Q: The target is polymerase nucleotidyl transferase domain-containing protein.

Target sequence: MGIRDKKMGTKLGFITPTLMQVFEFFLEDSRKEYHEREVVRRTGVSKGSANKILKLLTSLGFLTREEKGRLAIYRLNQKEATVKQFKILINTFELKPLTDKLKDISRRVVLFGSCAQGTDTKESDIDILVVTDEKEPTGEIISEFNRKSERKVAPITVDMNEYIKLKREDKPLYENIERGITLWEAE

Starting binder sequence: SKRKVERKIDKVRAIVDRLKKKHPEKAEDYSKDGNLLISAIREYDFTHDEAQAFVNFFAALEASL

Predicted starting complex, target first:
């Protein structure tokens, strides 16, 4: 269940489907700056919601706001690091329902690849490592999550022995996973 | 561990405090947003690495402002 799914609310409250519509509009549109009413027209969000979201995205550093005459103009902040870190944050929240189901049957869940680096696109798979002795139930949980999500989780599911061997047998992959974000780890 | 996560929360608070000093006209907004995110770290049982994502986000925000 992704943040972009209008039926799924986030647990954080301020990261809403409507906020993501506006944020993605600025990321994907070829133009760099917009008046509030253009954002309303192009995204379809209400004027009150758009005003609140534009102010919030500005306070978070994703947008800059400039007065040109009587109108506020919003522009995507060109600092790539802020956009990358926000994507990473959103990706971890989007995965909490999956992680919650996996933690009862797994030793470790790691987000890696583009989603862990904040370089993902809408076409990117969501790469996770799952360390578990329960591979079939893990596959069922991931398949169920994937039915509800626009982006697919692409798992690497291994037991502990297979994971230890990975360090020797595919060092670049092992290092990519180790640079990732641990979403769950048993004691 | 919980201690590692609490250290990340302390780092987020420190960044928020610096943002409030630098931009006092936005201090209540930064406090509200910071408290909301800190509460989320505790409520959703985020890992140390996930809490680090919050630290990294606030650090990037500070650098951008």
């Amino acid at each position: 269940m992704g943040i972009r799914d209008k039926k799924m609310g986030t647990k954080l409250g301020f990261i809403t489907p409507t906020l993501m519509q506006v944020f993605e509009f600025f990321l994907e549109d070829s133009r760099k700056e917009y008046h509030e009413r253009e954002v309303v027209r192009r995204t379809g969000v209400s004027k009150g919601s758009a005003n609140k979201i534009l102010k919030l995205l500005t306070s978070l550093g994703f947008l800059t706001r400039e007065e040109k005459g009587r109108l506020a103009i919003y522009r995507l902040n060109q600092k790539e690091a802020t956009v990358k870190q926000f994507k990473i944050l959103i990706n971890t929240f989007e995965l909490k329902p999956l992680t919650d189901k996996l933690k009862d049957i797994s030793r470790r869940v790691v987000l890696f690849g583009s989603c862990a680096q904040g370089t993902d696109t809408k076409e990117s798979d969501i790469d996770i490592l799952v360390v578990t002795d329960e591979k079939e139930p893990t596959g069922e949980i991931i398949s169920e999550f994937n039915r509800k999500s626009e982006r697919k989780v692409a798992p690497i599911t291994v037991d502990m022995n297979e994971y230890i061997k990975l360090k020797r047998e595919d060092k670049p992959l092992y290092e990519n996973i180790e640079r990732g974000i641990t979403l769950w780890e048993a004691e | 561990s919980k201690r590692k996560v609490e250290r990340k929360i302390d780092k987020v608070r420190a960044i928020v405090d610096r943002l409030k000093k630098k931009h006092p006209e936005k201090a209540e907004d930064y406090s509200k947003d910071g408290n909301l995110l800190i509460s989320a770290i505790r409520e959703y049982d985020f890992t140390h690495d996930e809490a680090q994502a919050f630290v990294n986000f606030f650090a990037a925000l500070e650098a951008s402002l």

A: Every structure and outcome here is predicted, and none rests on measurement.

Q: The first trial changes the binder's alanine 63 to glutamine, at a spot in helix 3 with no steady target contact. Does this weaken binding?

A: Yes, it is predicted to. The variant cannot be placed reliably on the target, so contacts offer no explanation. The starting design remains the reference, the best so far, on which the next trial builds.

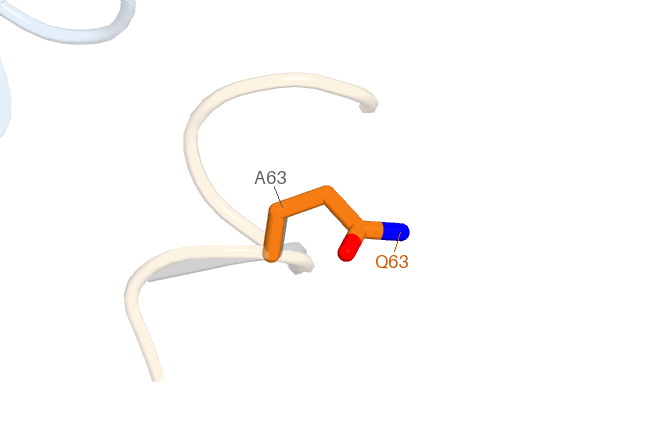
Alanine 63 to glutamine, overlaid on the earlier pose, with the old side chain gray and the new one orange; target residues, otherwise blue, are too distant to appear. Here and below, any dashes link polar atoms that lie close in one sampled model; some don't hold up in repeat predictions, and the text doesn't count them.

Q: Asp33, in the binder's helix 2, also lacks a steady contact. What happens on changing aspartate 33 to methionine?

A: Predicted binding rises sharply, and this becomes the reference. The binder shifts, and Met33 rests against the target's Leu60 and Phe62. A long nonpolar side chain probably suits this greasy patch much better than a short, charged one.

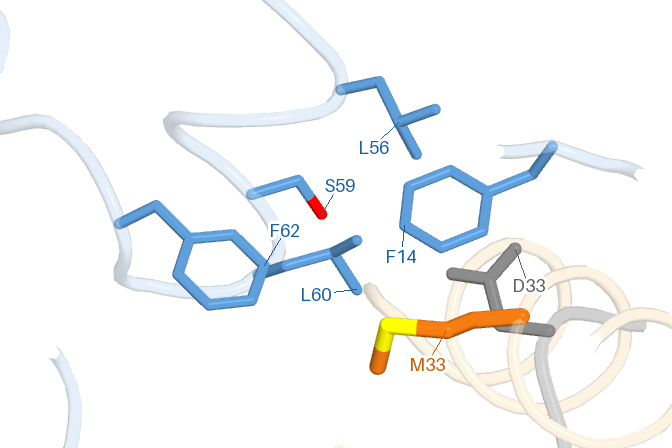
Aspartate 33 to methionine, with target Phe14, Leu60 and Phe62.

Q: The binder's loop residue Phe46 lies against target Phe93 and Lys96, while Asp49 in helix 3 touches target Ile181 and hydrogen-bonds to Thr182. Are phenylalanine 46 to isoleucine and aspartate 49 to serine together likely to reinforce the interaction?

A: No, they are expected to undermine it badly. Ile46 only grazes Lys96 and loses Phe93. Ser49 keeps the bond to Thr182's backbone but loses the other hydrogen bond and the Ile181 contact. Either loss could be responsible, and neither mutation is kept.

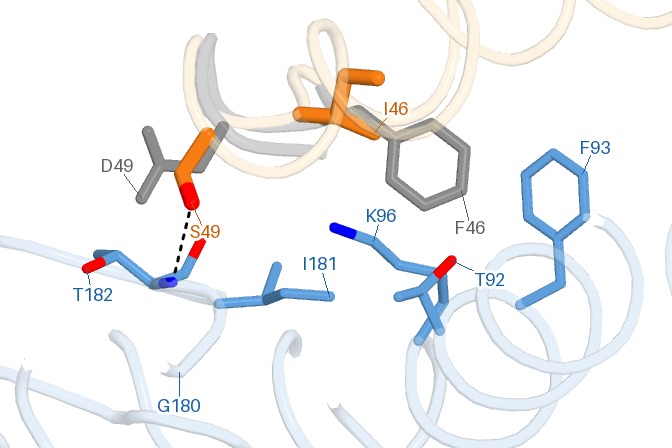
Phenylalanine 46 to isoleucine and aspartate 49 to serine, with target Phe93, Lys96, Ile181 and Thr182.

Q: Leu36 in helix 2 has no steady partner on the target. Does leucine 36 to tyrosine make a weaker binder?

A: No, a stronger one in the prediction, and it becomes the reference. Tyr36 merely brushes target Gly13. Elsewhere, binder Asp45 gains a salt bridge to target Lys103, and binder Thr47 and Leu61 meet target Thr182 and Leu60, respectively. The benefit may therefore be indirect.

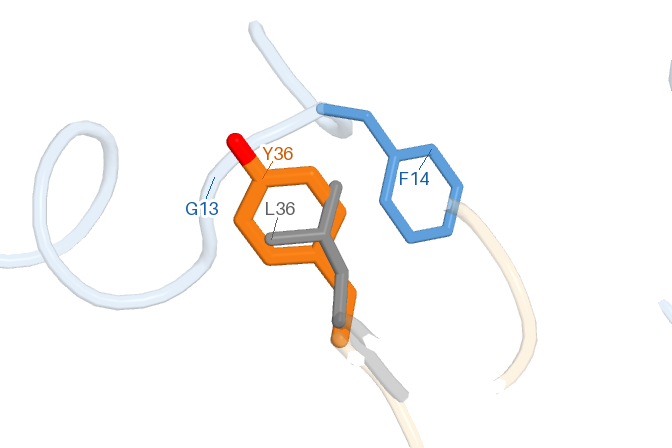
Leucine 36 to tyrosine, with target Gly13 and Phe14.

Q: Asp29 in helix 2 hydrogen-bonds to the target's Ser59. How does binding respond to aspartate 29 to leucine?

A: It is predicted to fall steeply, so the reference stands. Leucine's side chain cannot make that bond, but with no dependable pose for this variant, the cause is uncertain.

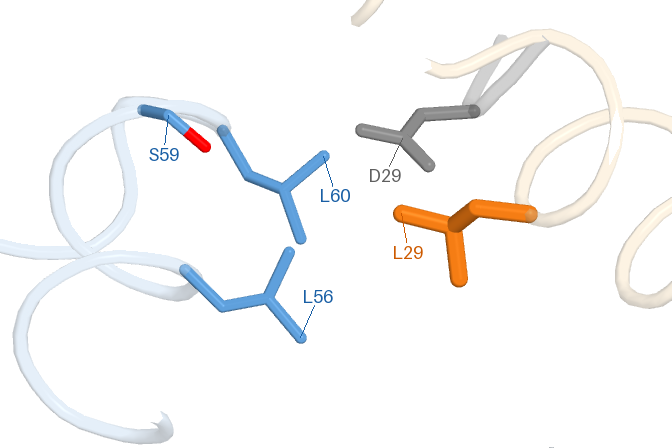
Aspartate 29 to leucine, with target Leu56, Ser59 and Leu60.

Q: Tyr44 in helix 2 leans on the target's Lys96. Is tyrosine 44 to leucine likely to strengthen the interaction?

A: No, modelled binding is about the same, and tyrosine stays. Leu44 touches target Met8 and Phe93 as well as Lys96, so extra contacts need not bring a gain.

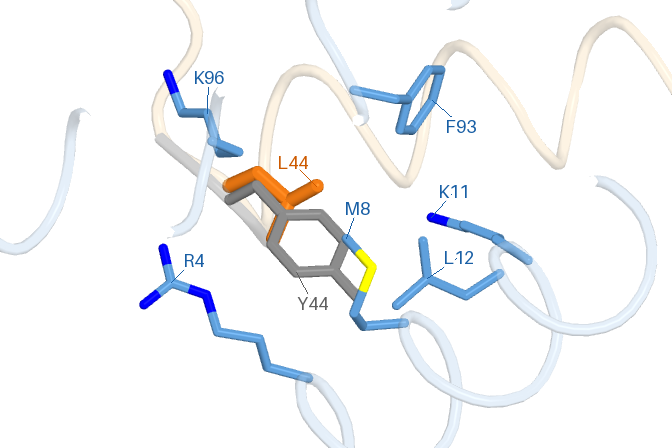
Tyrosine 44 to leucine, with target Met8, Phe93 and Lys96.

Q: Binder Tyr36 grazes target Gly13, and Leu61 in helix 3 sits against target Leu60. Do tyrosine 36 to phenylalanine and leucine 61 to arginine together weaken binding?

A: Yes, predicted binding is far weaker, and both are set aside. No trustworthy pose emerges. A charge beside the target's nonpolar Leu60 could be costly, but that cannot be separated from the loss of the tyrosine hydroxyl.

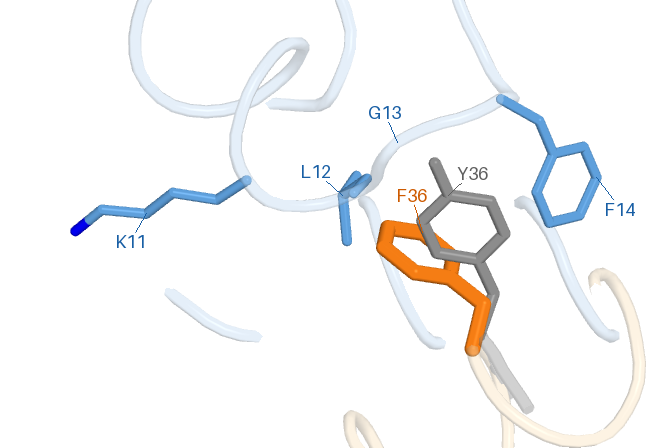
Tyrosine 36 to phenylalanine, overlaid on the earlier pose, with target Leu12, Gly13 and Phe14.

Q: What happens if only that neighbor of target Leu60 changes, with leucine 61 to tyrosine?

A: Computed binding goes down, so leucine stays. Tyr61 hydrogen-bonds to the backbone of target Leu60 and also touches Phe62 and Thr82, but the binder shifts. Its residues 29, 30 and 33 gain contacts, while its Leu37 loses target Phe14 and Phe93, and its Ala40 loses Phe93. The larger ring may win local contacts at the expense of more useful ones.

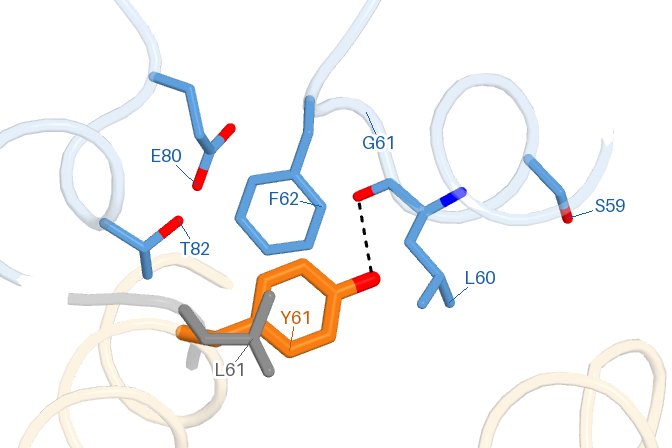
Leucine 61 to tyrosine, with target Leu60, Phe62 and Thr82.

Q: Ala53 in helix 3 just reaches the target's Gln85 and Ile88. Is alanine 53 to histidine likely to reinforce binding?

A: No, it is predicted to leave binding much as it is, and the reference holds. His53 nestles against target Ile88 and Ile181, and binder Tyr44 reaches target Phe93. Losses at binder Leu37, Thr47 and Asp49, including a hydrogen bond to target Thr182, may cancel those gains.

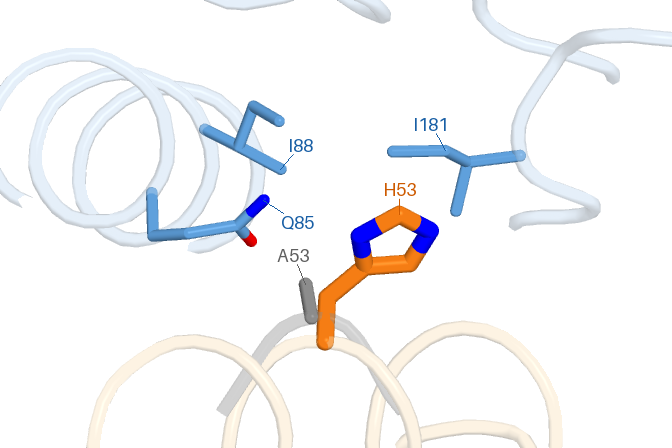
Alanine 53 to histidine, with target Gln85, Ile88 and Ile181.

Q: Back at binder Tyr44, which rests on target Lys96, does tyrosine 44 to phenylalanine weaken binding?

A: No, predicted binding is essentially unchanged, and the mutation is not adopted. Phe44 keeps the Lys96 contact, suggesting that the hydroxyl adds little.

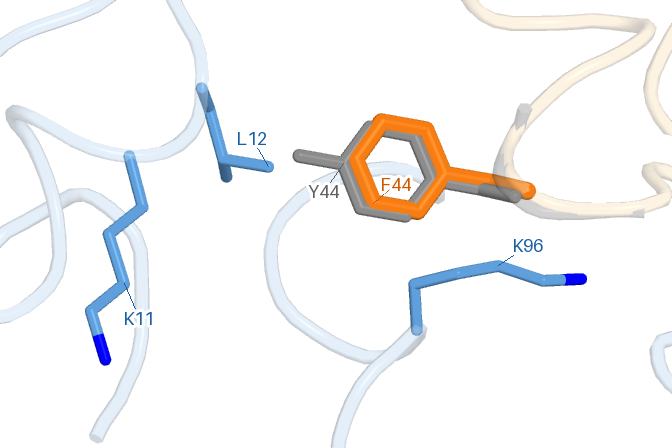
Tyrosine 44 to phenylalanine, with target Lys11, Leu12 and Lys96.

Q: Phe57 in helix 3 sits among the target's Phe62, Gln85, Phe86 and Leu89. What does phenylalanine 57 to leucine do?

A: Binding is expected to drop sharply, so phenylalanine stays. The variant's placement is uncertain, but leucine probably cannot fill this largely nonpolar, aromatic site as a broad ring does.

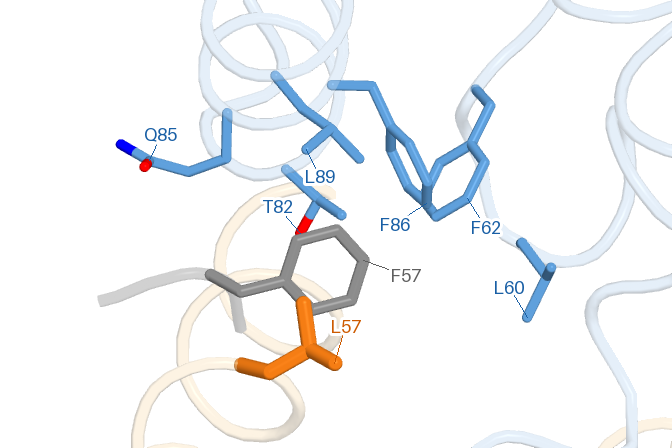
Phenylalanine 57 to leucine, with target Phe62, Gln85, Phe86 and Leu89.

Q: Leu37 in helix 2 contacts the target's Phe14, Leu89 and Phe93. Is leucine 37 to valine likely to tighten the interaction?

A: No, it is predicted to loosen it, and leucine is retained. Val37 makes no lasting target contact. Though also hydrophobic, valine is a carbon shorter and apparently cannot reach.

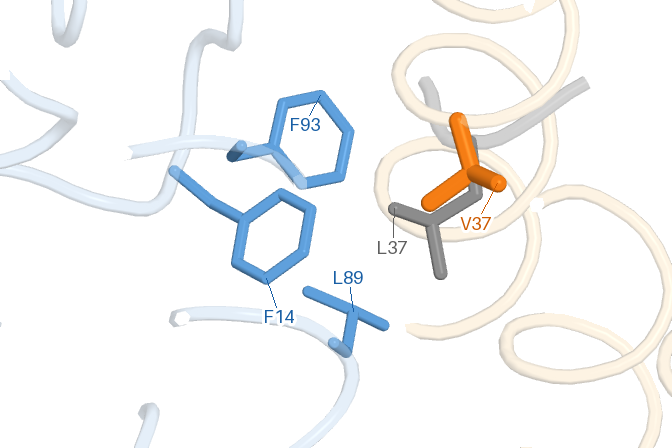
Leucine 37 to valine, with target Phe14, Leu89 and Phe93.

Q: Ala60 in helix 3 touches target Ala81 and Gln85, and its backbone hydrogen-bonds to target Thr82. Does alanine 60 to phenylalanine make binding weaker?

A: Yes, weaker as modelled, so alanine stays. Phe60 keeps both neighbors but loses the hydrogen bond. Binder Tyr30 gains target Leu60, while binder Leu37 loses target Phe14 and binder Asp45 loses its salt bridge. The bulky ring may disturb how the helices settle.

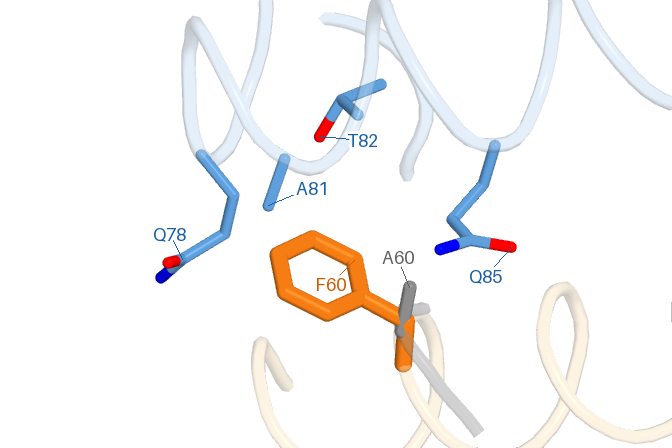
Alanine 60 to phenylalanine, with target Ala81, Thr82 and Gln85.

Q: Binder Asp29 bonds to target Ser59, while His48 in helix 3 has no steady target contact. What happens with aspartate 29 to leucine plus histidine 48 to valine?

A: Predicted binding goes up, and both enter the reference. Leu29 lies against target Leu56, and binder Tyr44 picks up target Phe93, while Val48 has no steady partner. Leu29 alone fares far worse on the same reference, so Val48 makes the difference in this pairing, though its contacts do not explain how. Whether it would help alone is unknown.

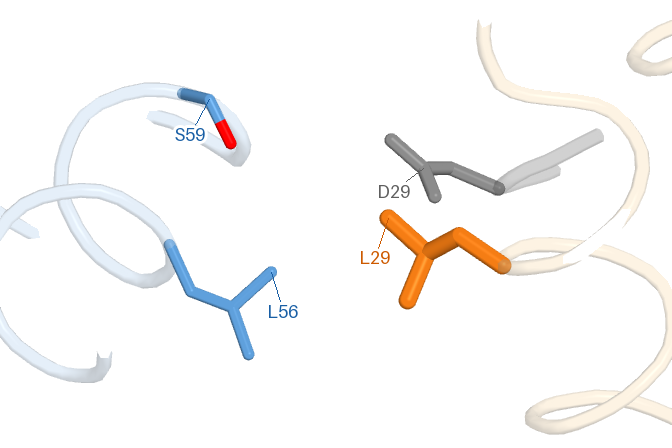
Aspartate 29 to leucine, with target Leu56 and Ser59.

Q: The binder's loop residue Lys26 lightly touches target Ser59. Is lysine 26 to arginine likely to reinforce the interaction?

A: No, computed binding stays about level, and lysine remains. Arg26 lies against Ser59 and hydrogen-bonds to its backbone, perhaps gaining little because water competes for such bonds.

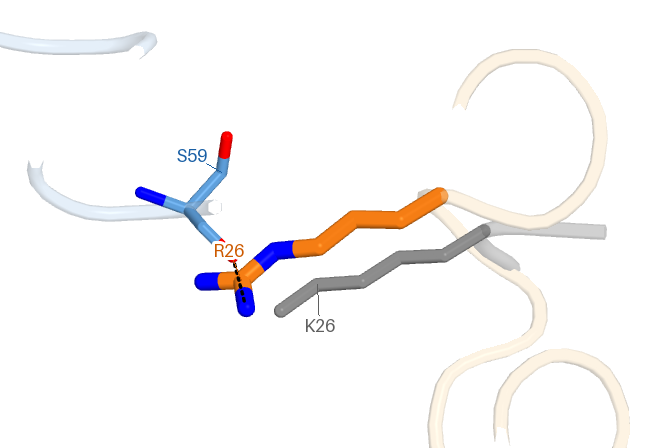
Lysine 26 to arginine, with target Ser59.

Q: Phe54 in helix 3 presses on the target's Leu89 and Phe93. Does phenylalanine 54 to valine weaken binding?

A: No, it is predicted to strengthen it, and this becomes the reference. Val54 only skims Leu89. Binder Ala40 and Tyr44 lose target Phe93, and binder Glu50 loses target Thr92, but binder Tyr36 gains target Phe14. Less bulk may let the helices sit better, although the contacts alone do not explain the gain.

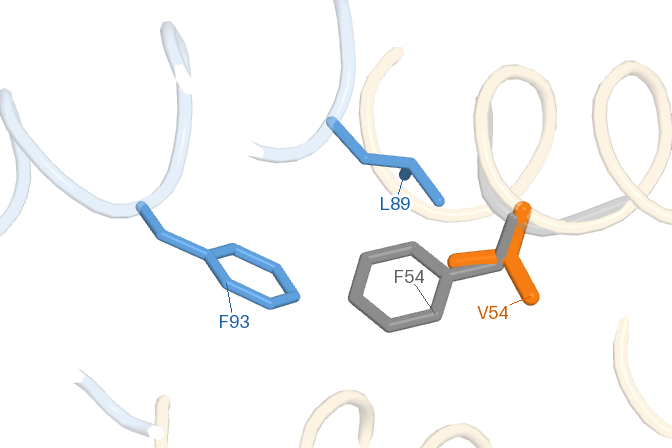
Phenylalanine 54 to valine, with target Leu89 and Phe93.

Q: Which design is best overall?

A: This last reference, which is predicted to bind far better than the start and has a confidently modelled interface. It carries aspartate 29 to leucine, aspartate 33 to methionine, leucine 36 to tyrosine, histidine 48 to valine and phenylalanine 54 to valine.

Final sequence: SKRKVERKIDKVRAIVDRLKKKHPEKAELYSKMGNYLISAIREYDFTVDEAQAVVNFFAALEASL

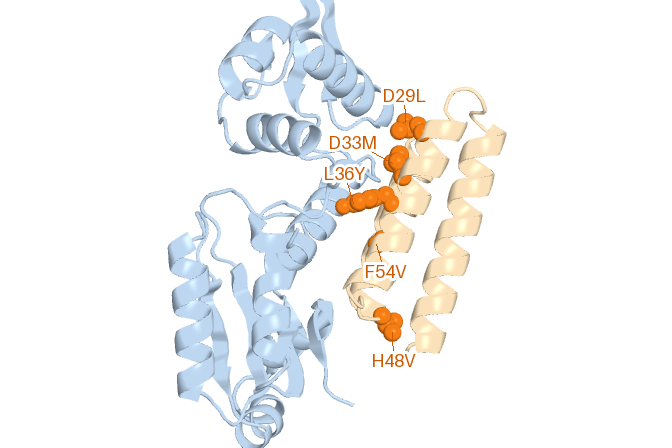
The final complex, with the target pale blue, the binder pale orange and side chains that differ from the start as orange spheres.

Q: What does this target want from a binder?

A: The predictions favor well-sized nonpolar side chains on its hydrophobic face: methionine at binder position 33 against target Phe14 and Leu60, leucine at 37 against target Phe14 and Phe93, and an aromatic ring at 57 among target Phe62, Phe86 and Leu89. They also favor tyrosine at 36, the smaller valine at 54, and leucine at 29 when paired with valine at 48.

Alongside these, the best design keeps its Phe46 against target Phe93 and Lys96, hydrogen bonds from its Thr47 and Asp49 to target Thr182, and a salt bridge from its Glu50 to target Lys96, though no trial isolates these. Binder positions 26, 44 and 53 tolerate the replacements tried.

The predictions argue against shrinking binder residues 37 or 57, trimming 46 and 49 together, placing large rings at 60 or 61, and using glutamine at 63. They favor the fit of the whole interface over extra contacts at any one position.